Designing an antibody against an HTH luxR-type domain

The target is an HTH luxR-type domain-containing protein from Actinomycetes: MRPRHHDPLARLTPREREVLESMAQGLTNQAIAAALTVSERAVEKHIGNIFTKLDLPPSDTHHRRVSAVLRLKG

The starting antibody Fv, numbered sequentially along each chain: VH: EVQLLESGGGLVQPGGSLRLSCAASGFTFSSSVMSWVRQAPGKGLEWVSAINYDSGSTYYADSVKGRFTISRDNSKNTLYLQMNSLRAEDTAVYYCAKLRVVHPALDFWGQGTLVTVSS VL: DIQMTQSPSSLSASVGDRVTITCRASQSVRNLLNWYQQKPGKAPKLLIYAASKLQSGVPSRFSGSGSGTDFTLTISSLQPEDFATYYCQQGLDRSKTFGQGTKVEIK

Computed backbone of the complex, before any changes:
Amino acid sequence: MRPRHHDPLARLTPREREVLESMAQGLTNQAIAAALTVSERAVEKHIGNIFTKLDLPPSDTHHRRVSAVLRLKG
Amino acid sequence: EVQLLESGGGLVQPGGSLRLSCAASGFTFSSSVMSWVRQAPGKGLEWVSAINYDSGSTYYADSVKGRFTISRDNSKNTLYLQMNSLRAEDTAVYYCAKLRVVHPALDFWGQGTLVTVSS
Amino acid sequence: DIQMTQSPSSLSASVGDRVTITCRASQSVRNLLNWYQQKPGKAPKLLIYAASKLQSGVPSRFSGSGSGTDFTLTISSLQPEDFATYYCQQGLDRSKTFGQGTKVEIK
């Protein structure tokens, strides 16, 4: 059975939500890794999952990182 | 209820070694970033080391790199700090602390264990 | 490393007073600023995270404000159990630097 809520942000795990909030602070992947005390590889994995869960495919007209942050503020 | 209990502190001579343990309960230890923070007598707090949950990657303050090794045993819910080549300036209360899931802050702390490095 | 400077180093106040402690970072830490309380002989306890968010179980008389380099911890009405040393901490880089502490004494 599908969840009653179709809010894409609700699909994010706590770790993914924290990474997205750090992106909204304007942090680079290196800085996110430092702040959260995790590896850059872990950050990259979470960001990839965020893009997938927010249905943000690669684009030559929009930056997925900016789109994700706008979804959070949104 | 989150609980962290450090042990293994004591008196040791310069150049000696100690291994600290931190027994954890009340949360999912295997998915948590864990840290050691120390406080020299009469002084402020100093971050020492951290270990992440996903790859076991470790991070150290410059003052302890090459001498201290943080590790974890998720089957025993236990965090460790192996301290080698101890110096007088390592004298401190050592706290085990847990990082928050949703922001980089240390939300739970143990009561600390005292390490004294003296001749 | 990001340096954290607290002011004042100590203060004395009466029960019921409004107390303000400041913390200045040597460079912007955005909102990645935490506050801790440490009573004598005890471990630190998290009060405020993300500059202004109250940790669970912390009384509402505690509040935090600021962003970038200048931050404030406020106790709106000082209680006898608030006698402690207070530390700020930046959460931006791996060094996770603490301020030097502010000792609050209750008359």

All structures and binding effects here are computed predictions, and none has been measured.

Problem: What does heavy-chain V101D+P104M with light-chain R94F do to the starting design?

Solution: It is predicted to impair binding greatly, and the start remains the incumbent, the best design so far. Originally, heavy-chain V101 rests on target P14 and heavy-chain P104 on target A35, while light-chain R94 lies against target A34 and hydrogen-bonds to the V38 backbone. The variant has no reliable pose. Phenylalanine cannot make that bond and aspartate is costly to bury, but no mutation is tested alone.

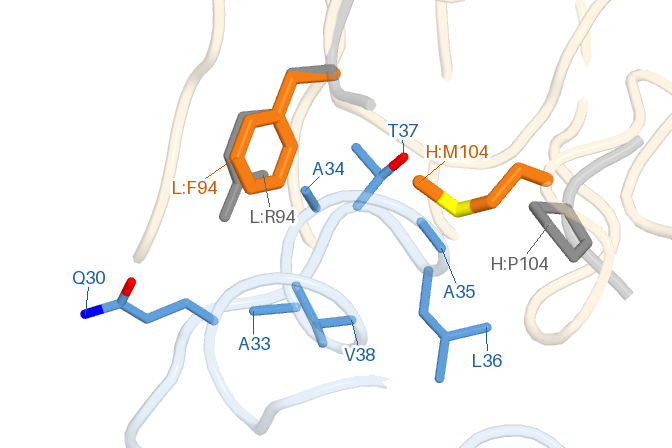
Light-chain R94F and heavy-chain P104M overlaid on the earlier pose near target A33 to V38, with old side chains gray, new ones orange and target residues blue. The close-ups each come from a single predicted structure, whose polar contacts are dashed; the description keeps to bonds found in a majority of the models.

Problem: How does heavy-chain S31G, in CDR-H1, fare?

Solution: Predicted affinity is about the same, so the incumbent stays. This position hydrogen-bonds to target R15 through its backbone, which glycine does equally well.

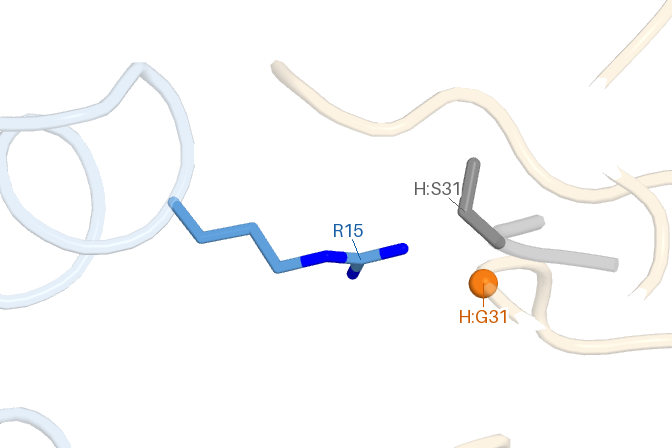
Heavy-chain S31G beside target R15.

Problem: What follows from heavy-chain S32L+L99F with light-chain R30Q?

Solution: Binding is expected to change little, and the mutations are dropped. Heavy-chain positions 32 and 99 only graze the target before and after. Light-chain R30 lies against target Q25 and L27 and bonds to the Q25 backbone, whereas glutamine hardly reaches either. A new hydrogen bond from heavy-chain D54 to target S39 may compensate.

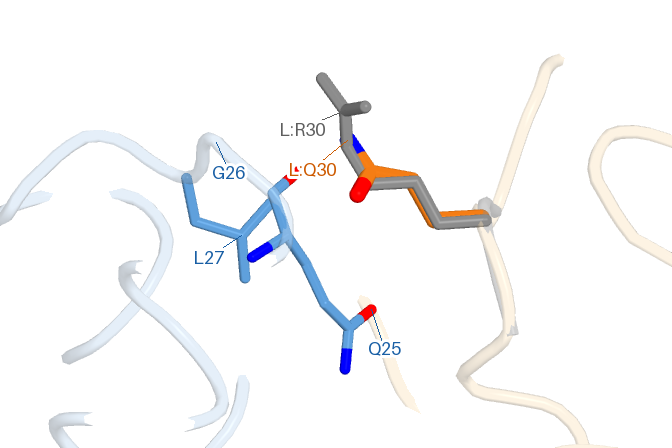
Light-chain R30Q near target Q25, G26 and L27.

Problem: What happens with heavy-chain V101F, in CDR-H3?

Solution: This mutation is expected to enhance affinity greatly, and it becomes the incumbent. Valine rests on target P14, whereas phenylalanine settles among target R15, E18, V19 and L36. The larger ring probably fills a hollow formed by V19, L36 and the nonpolar stems of the charged residues. Heavy-chain D54 also engages target V38 and S39, although a few contacts elsewhere fade.

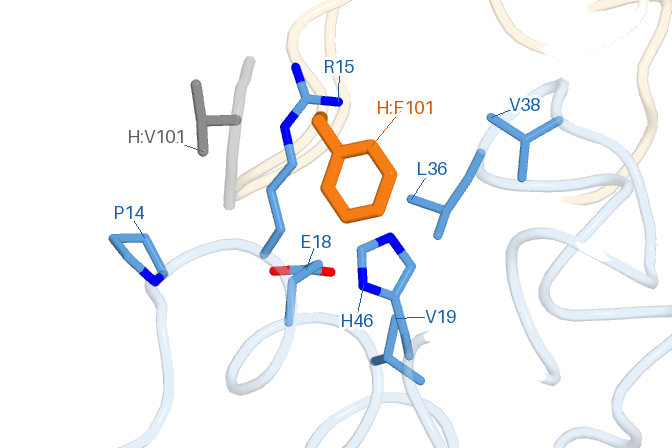
Heavy-chain V101F among target P14, R15, E18, V19, L36, V38 and H46.

Problem: How does nearby heavy-chain L99H compare?

Solution: The variant is expected to be a much weaker binder and is discarded. Leucine only brushes target A35, L36 and T37, and histidine brushes T37. Elsewhere, heavy-chain F101 loses its packing on target E18, and heavy-chain D54 on target V38 and A42. Since phenylalanine was tolerated here earlier, polarity rather than bulk may be unsettling the loop.

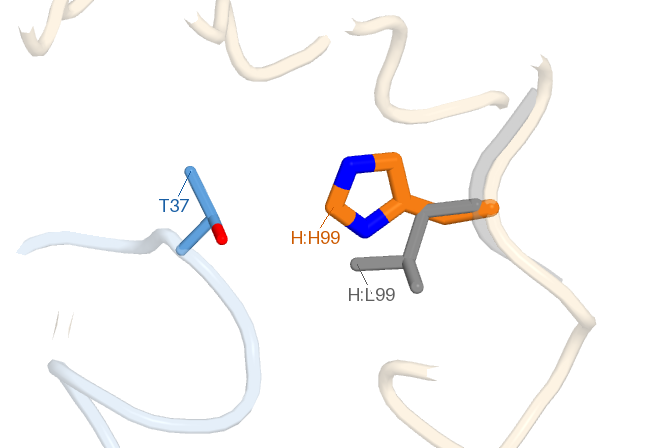
Heavy-chain L99H near target T37, with the old binder overlaid on the new pose.

Problem: What is the effect of light-chain N31T, in CDR-L1?

Solution: No real change in affinity is predicted, and the incumbent stands. Asparagine hydrogen-bonds to target Q25, while threonine makes only glancing contact. That bond appears to be worth little.

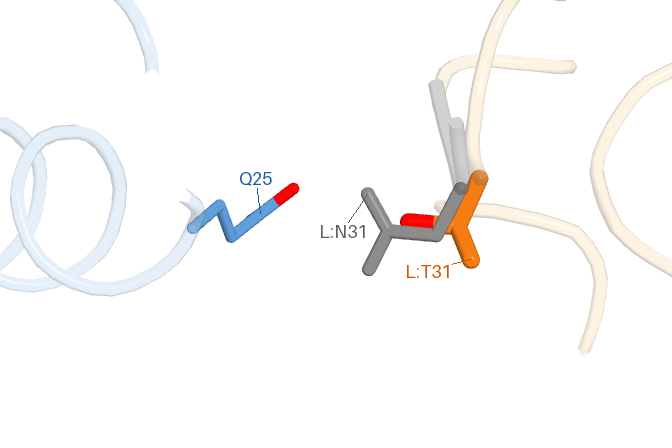
Light-chain N31T beside target Q25.

Problem: Where does heavy-chain V33S with light-chain L92F+D93E lead?

Solution: The combination is predicted to improve binding and becomes the incumbent. In CDR-H1, serine keeps valine's packing on target T37 and adds a hydrogen bond to its backbone, a good use of a small hydroxyl group. Heavy-chain N52, L99 and F101 gain contact with target T37 or V38, while heavy-chain Y59 leaves T37.

In CDR-L3, position 92 loses its backbone bond to target A35, with the new ring skimming L27 and its neighbours, and position 93 still just grazes target A34. The serine is an appealing explanation, but its share cannot be separated.

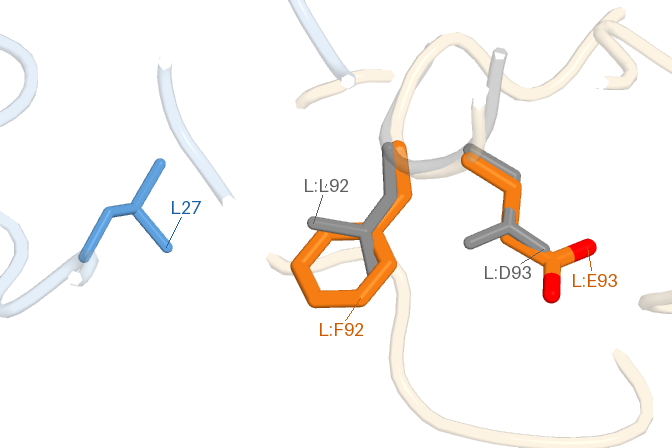
Light-chain L92F+D93E near target L27.

Problem: What comes of heavy-chain L99I with light-chain F92W+E93L?

Solution: A large drop in affinity is expected, so the incumbent is kept. Heavy-chain L99 sits against target T37, the light-chain pair hardly touches the target, and the variant finds no dependable pose. Tryptophan may crowd CDR-L3, though the contacts do not identify a cause.

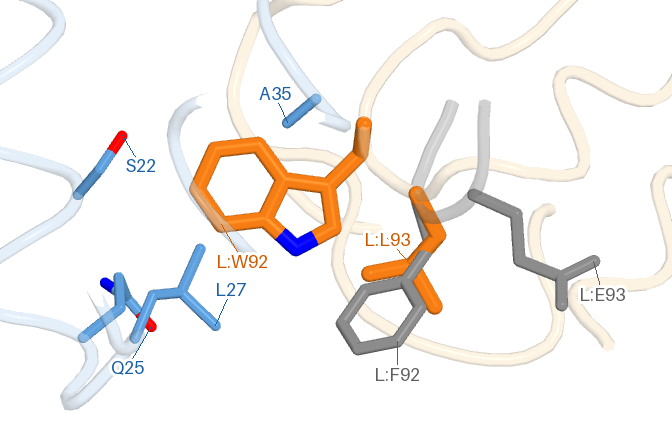
Light-chain F92W+E93L near target S22, Q25, L27 and A35.

Problem: What does heavy-chain H103K, in CDR-H3, change?

Solution: Predicted binding stays level, and the mutation is not adopted. Lysine keeps the backbone hydrogen bond to target E18 and adds salt bridges to E18 and E21. Exposed charge pairs often repay little more than the cost of displacing water, which may apply here.

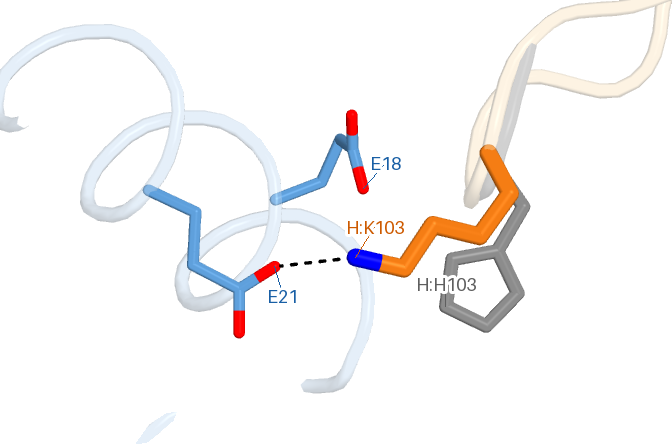
Heavy-chain H103K with target E18 and E21.

Problem: How does heavy-chain S31K+F101I with light-chain K96R perform?

Solution: It is predicted to impair binding severely and is rejected. In the incumbent, heavy-chain S31 bonds to target R15, heavy-chain F101 fills the hollow by target V19 and L36, and light-chain K96 bonds to the backbone of target A34 and A35. No trustworthy pose emerges for the variant. Isoleucine may underfill the hollow, but either other mutation could contribute.

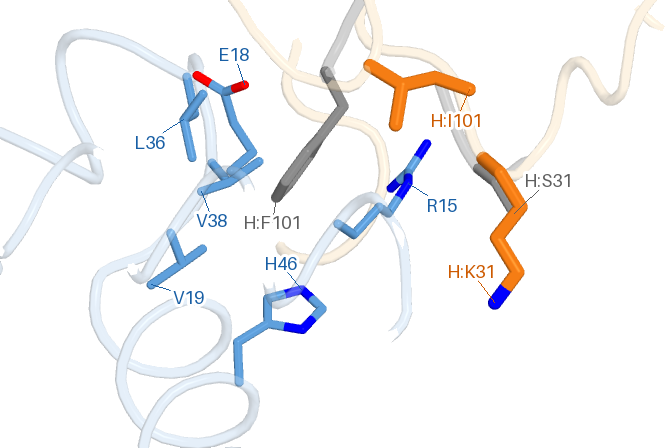
Heavy-chain S31K+F101I overlaid on the earlier pose near target R15, E18, V19, L36, V38 and H46.

Problem: What about light-chain K53R, in CDR-L2?

Solution: Affinity is expected to be essentially unchanged, leaving the incumbent in place. Lysine has no lasting target contact and arginine only brushes target E21, probably too lightly for the opposite charges to matter.

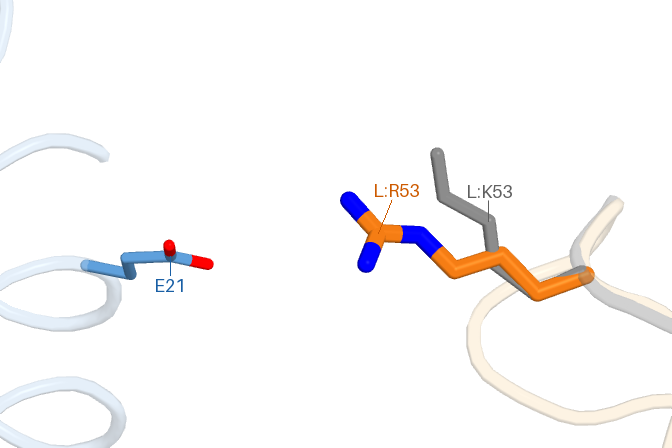
Light-chain K53R near target E21.

Problem: What results from light-chain N31A+L32F+R94P?

Solution: This is expected to be a far weaker binder, and it is set aside. Beforehand, light-chain N31 bonds to target Q25, light-chain L32 grazes target L27 and A35, and light-chain R94 spans target A34 and the V38 backbone. Afterwards the pose is uncertain. The Q25 bond already looked dispensable, so suspicion falls on the bulkier phenylalanine or on proline, which stiffens the loop and cannot donate hydrogen bonds.

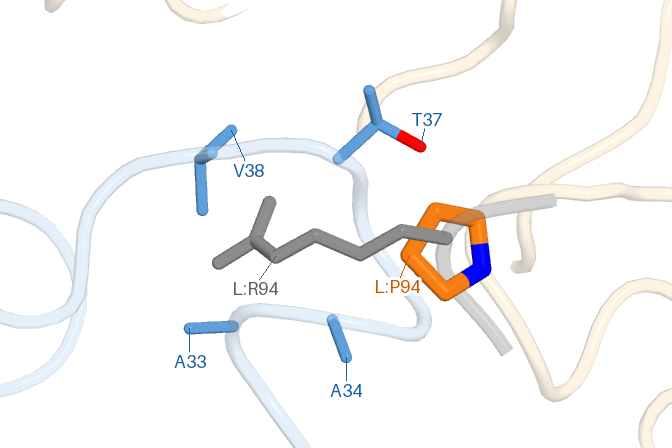
Light-chain R94P near target A33, A34, T37 and V38.

Problem: How does heavy-chain Y53F+H103G with light-chain R30S turn out?

Solution: Predicted affinity barely moves, and the incumbent holds. In CDR-H2, phenylalanine keeps tyrosine's packing on target V38 but loses the bond to R15. Heavy-chain G103 preserves the backbone bond to target E18. Light-chain S30 gives up packing on target L27 and bonds to Q25, while light-chain N31 releases Q25. None of the removed groups appears essential.

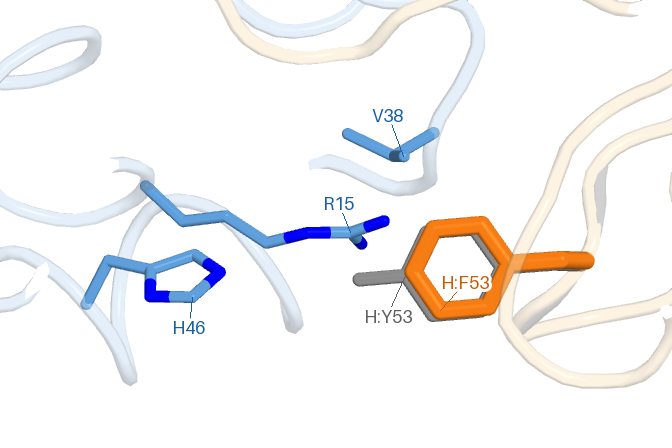
Heavy-chain Y53F near target R15, V38 and H46.

Problem: What is the effect of heavy-chain L99I+H103K with light-chain R30L?

Solution: These mutations are expected to enhance affinity, and all enter the incumbent. Heavy-chain I99 keeps the nonpolar contact with target T37, and heavy-chain K103 again pairs with target E18 and E21. Light-chain L30 trades arginine's bond to the target Q25 backbone for packing on both Q25 and L27, a plausible hydrophobic match. H103K alone was neutral, so the gain may come from the other mutations or from their combination.

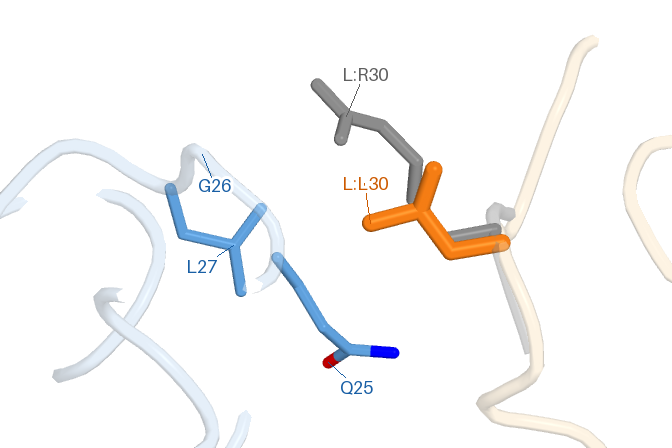
Light-chain R30L beside target Q25, G26 and L27.

Problem: What does heavy-chain D54E+F101I+K103R do?

Solution: It is predicted to impair binding sharply and is not kept. The longer heavy-chain E54 still bonds to target S39 but loses the bond to its backbone and the packing on S39 and A42. Heavy-chain I101 retains only target R15, leaving E18, V19, L36 and V38. Heavy-chain R103 keeps its backbone bond without the salt bridges. The emptied hollow fits the earlier results, though it is not isolated here.

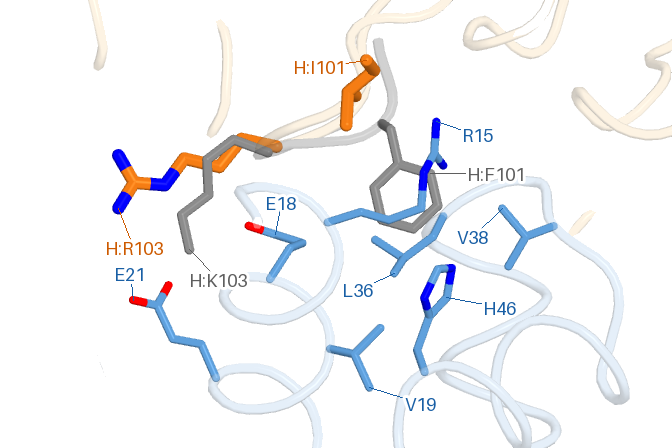
Heavy-chain F101I+K103R among target R15, E18, V19, E21, L36, V38 and H46.

Problem: How does heavy-chain S33A+Y53P with light-chain F92L fare?

Solution: Expected affinity falls steeply, so the incumbent remains, and the variant has no credible pose. Alanine lacks the hydroxyl with which heavy-chain S33 can bond to target T37. Proline removes the ring of heavy-chain Y53 from target V38 and R15 and may distort CDR-H2. Light-chain position 92 makes only faint contact and held leucine originally, so the heavy-chain mutations are likelier causes.

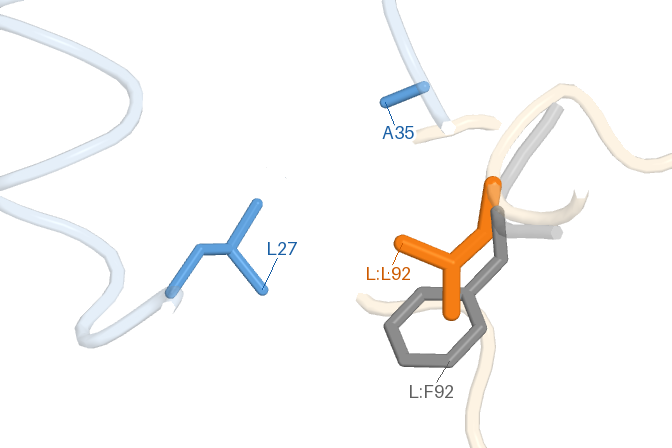
Light-chain F92L overlaid on the earlier pose near target L27 and A35.

The best design overall carries heavy-chain V33S+L99I+V101F+H103K and light-chain R30L+L92F+D93E. It has a confidently modelled interface and is expected to be a much stronger binder than the start.

Its sequence is: VH: EVQLLESGGGLVQPGGSLRLSCAASGFTFSSSSMSWVRQAPGKGLEWVSAINYDSGSTYYADSVKGRFTISRDNSKNTLYLQMNSLRAEDTAVYYCAKIRFVKPALDFWGQGTLVTVSS VL: DIQMTQSPSSLSASVGDRVTITCRASQSVLNLLNWYQQKPGKAPKLLIYAASKLQSGVPSRFSGSGSGTDFTLTISSLQPEDFATYYCQQGFERSKTFGQGTKVEIK

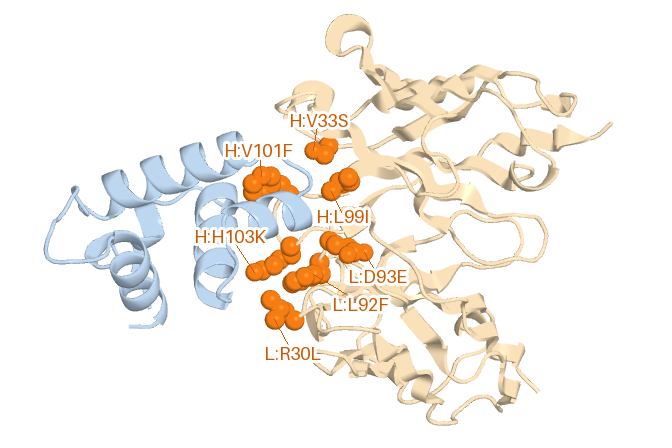
The final complex, with the target pale blue, the binder pale orange and the mutated side chains as orange spheres.

Above all, the predictions favor a large aromatic side chain at heavy-chain 101, lodged among target R15, E18, V19, L36 and V38. Along the target's T37 to S39 loop, they favor heavy-chain serine at 33, a ring at 53, aspartate at 54 and a nonpolar residue at 99. Light-chain R94 and K96 supply hydrogen bonds to the target backbone around A34, A35 and V38, and leucine at light-chain 30 suits target L27. Most of these preferences rest on combined mutations.

Heavy-chain 31 and 103, which bond through their backbones, and peripheral light-chain 31 and 53 accept some substitutions with little predicted effect, and an added salt bridge alone brings no clear gain. The predictions argue against histidine at heavy-chain 99 and, less directly, against shrinking heavy-chain F101, placing proline in the contact loops or replacing light-chain R94.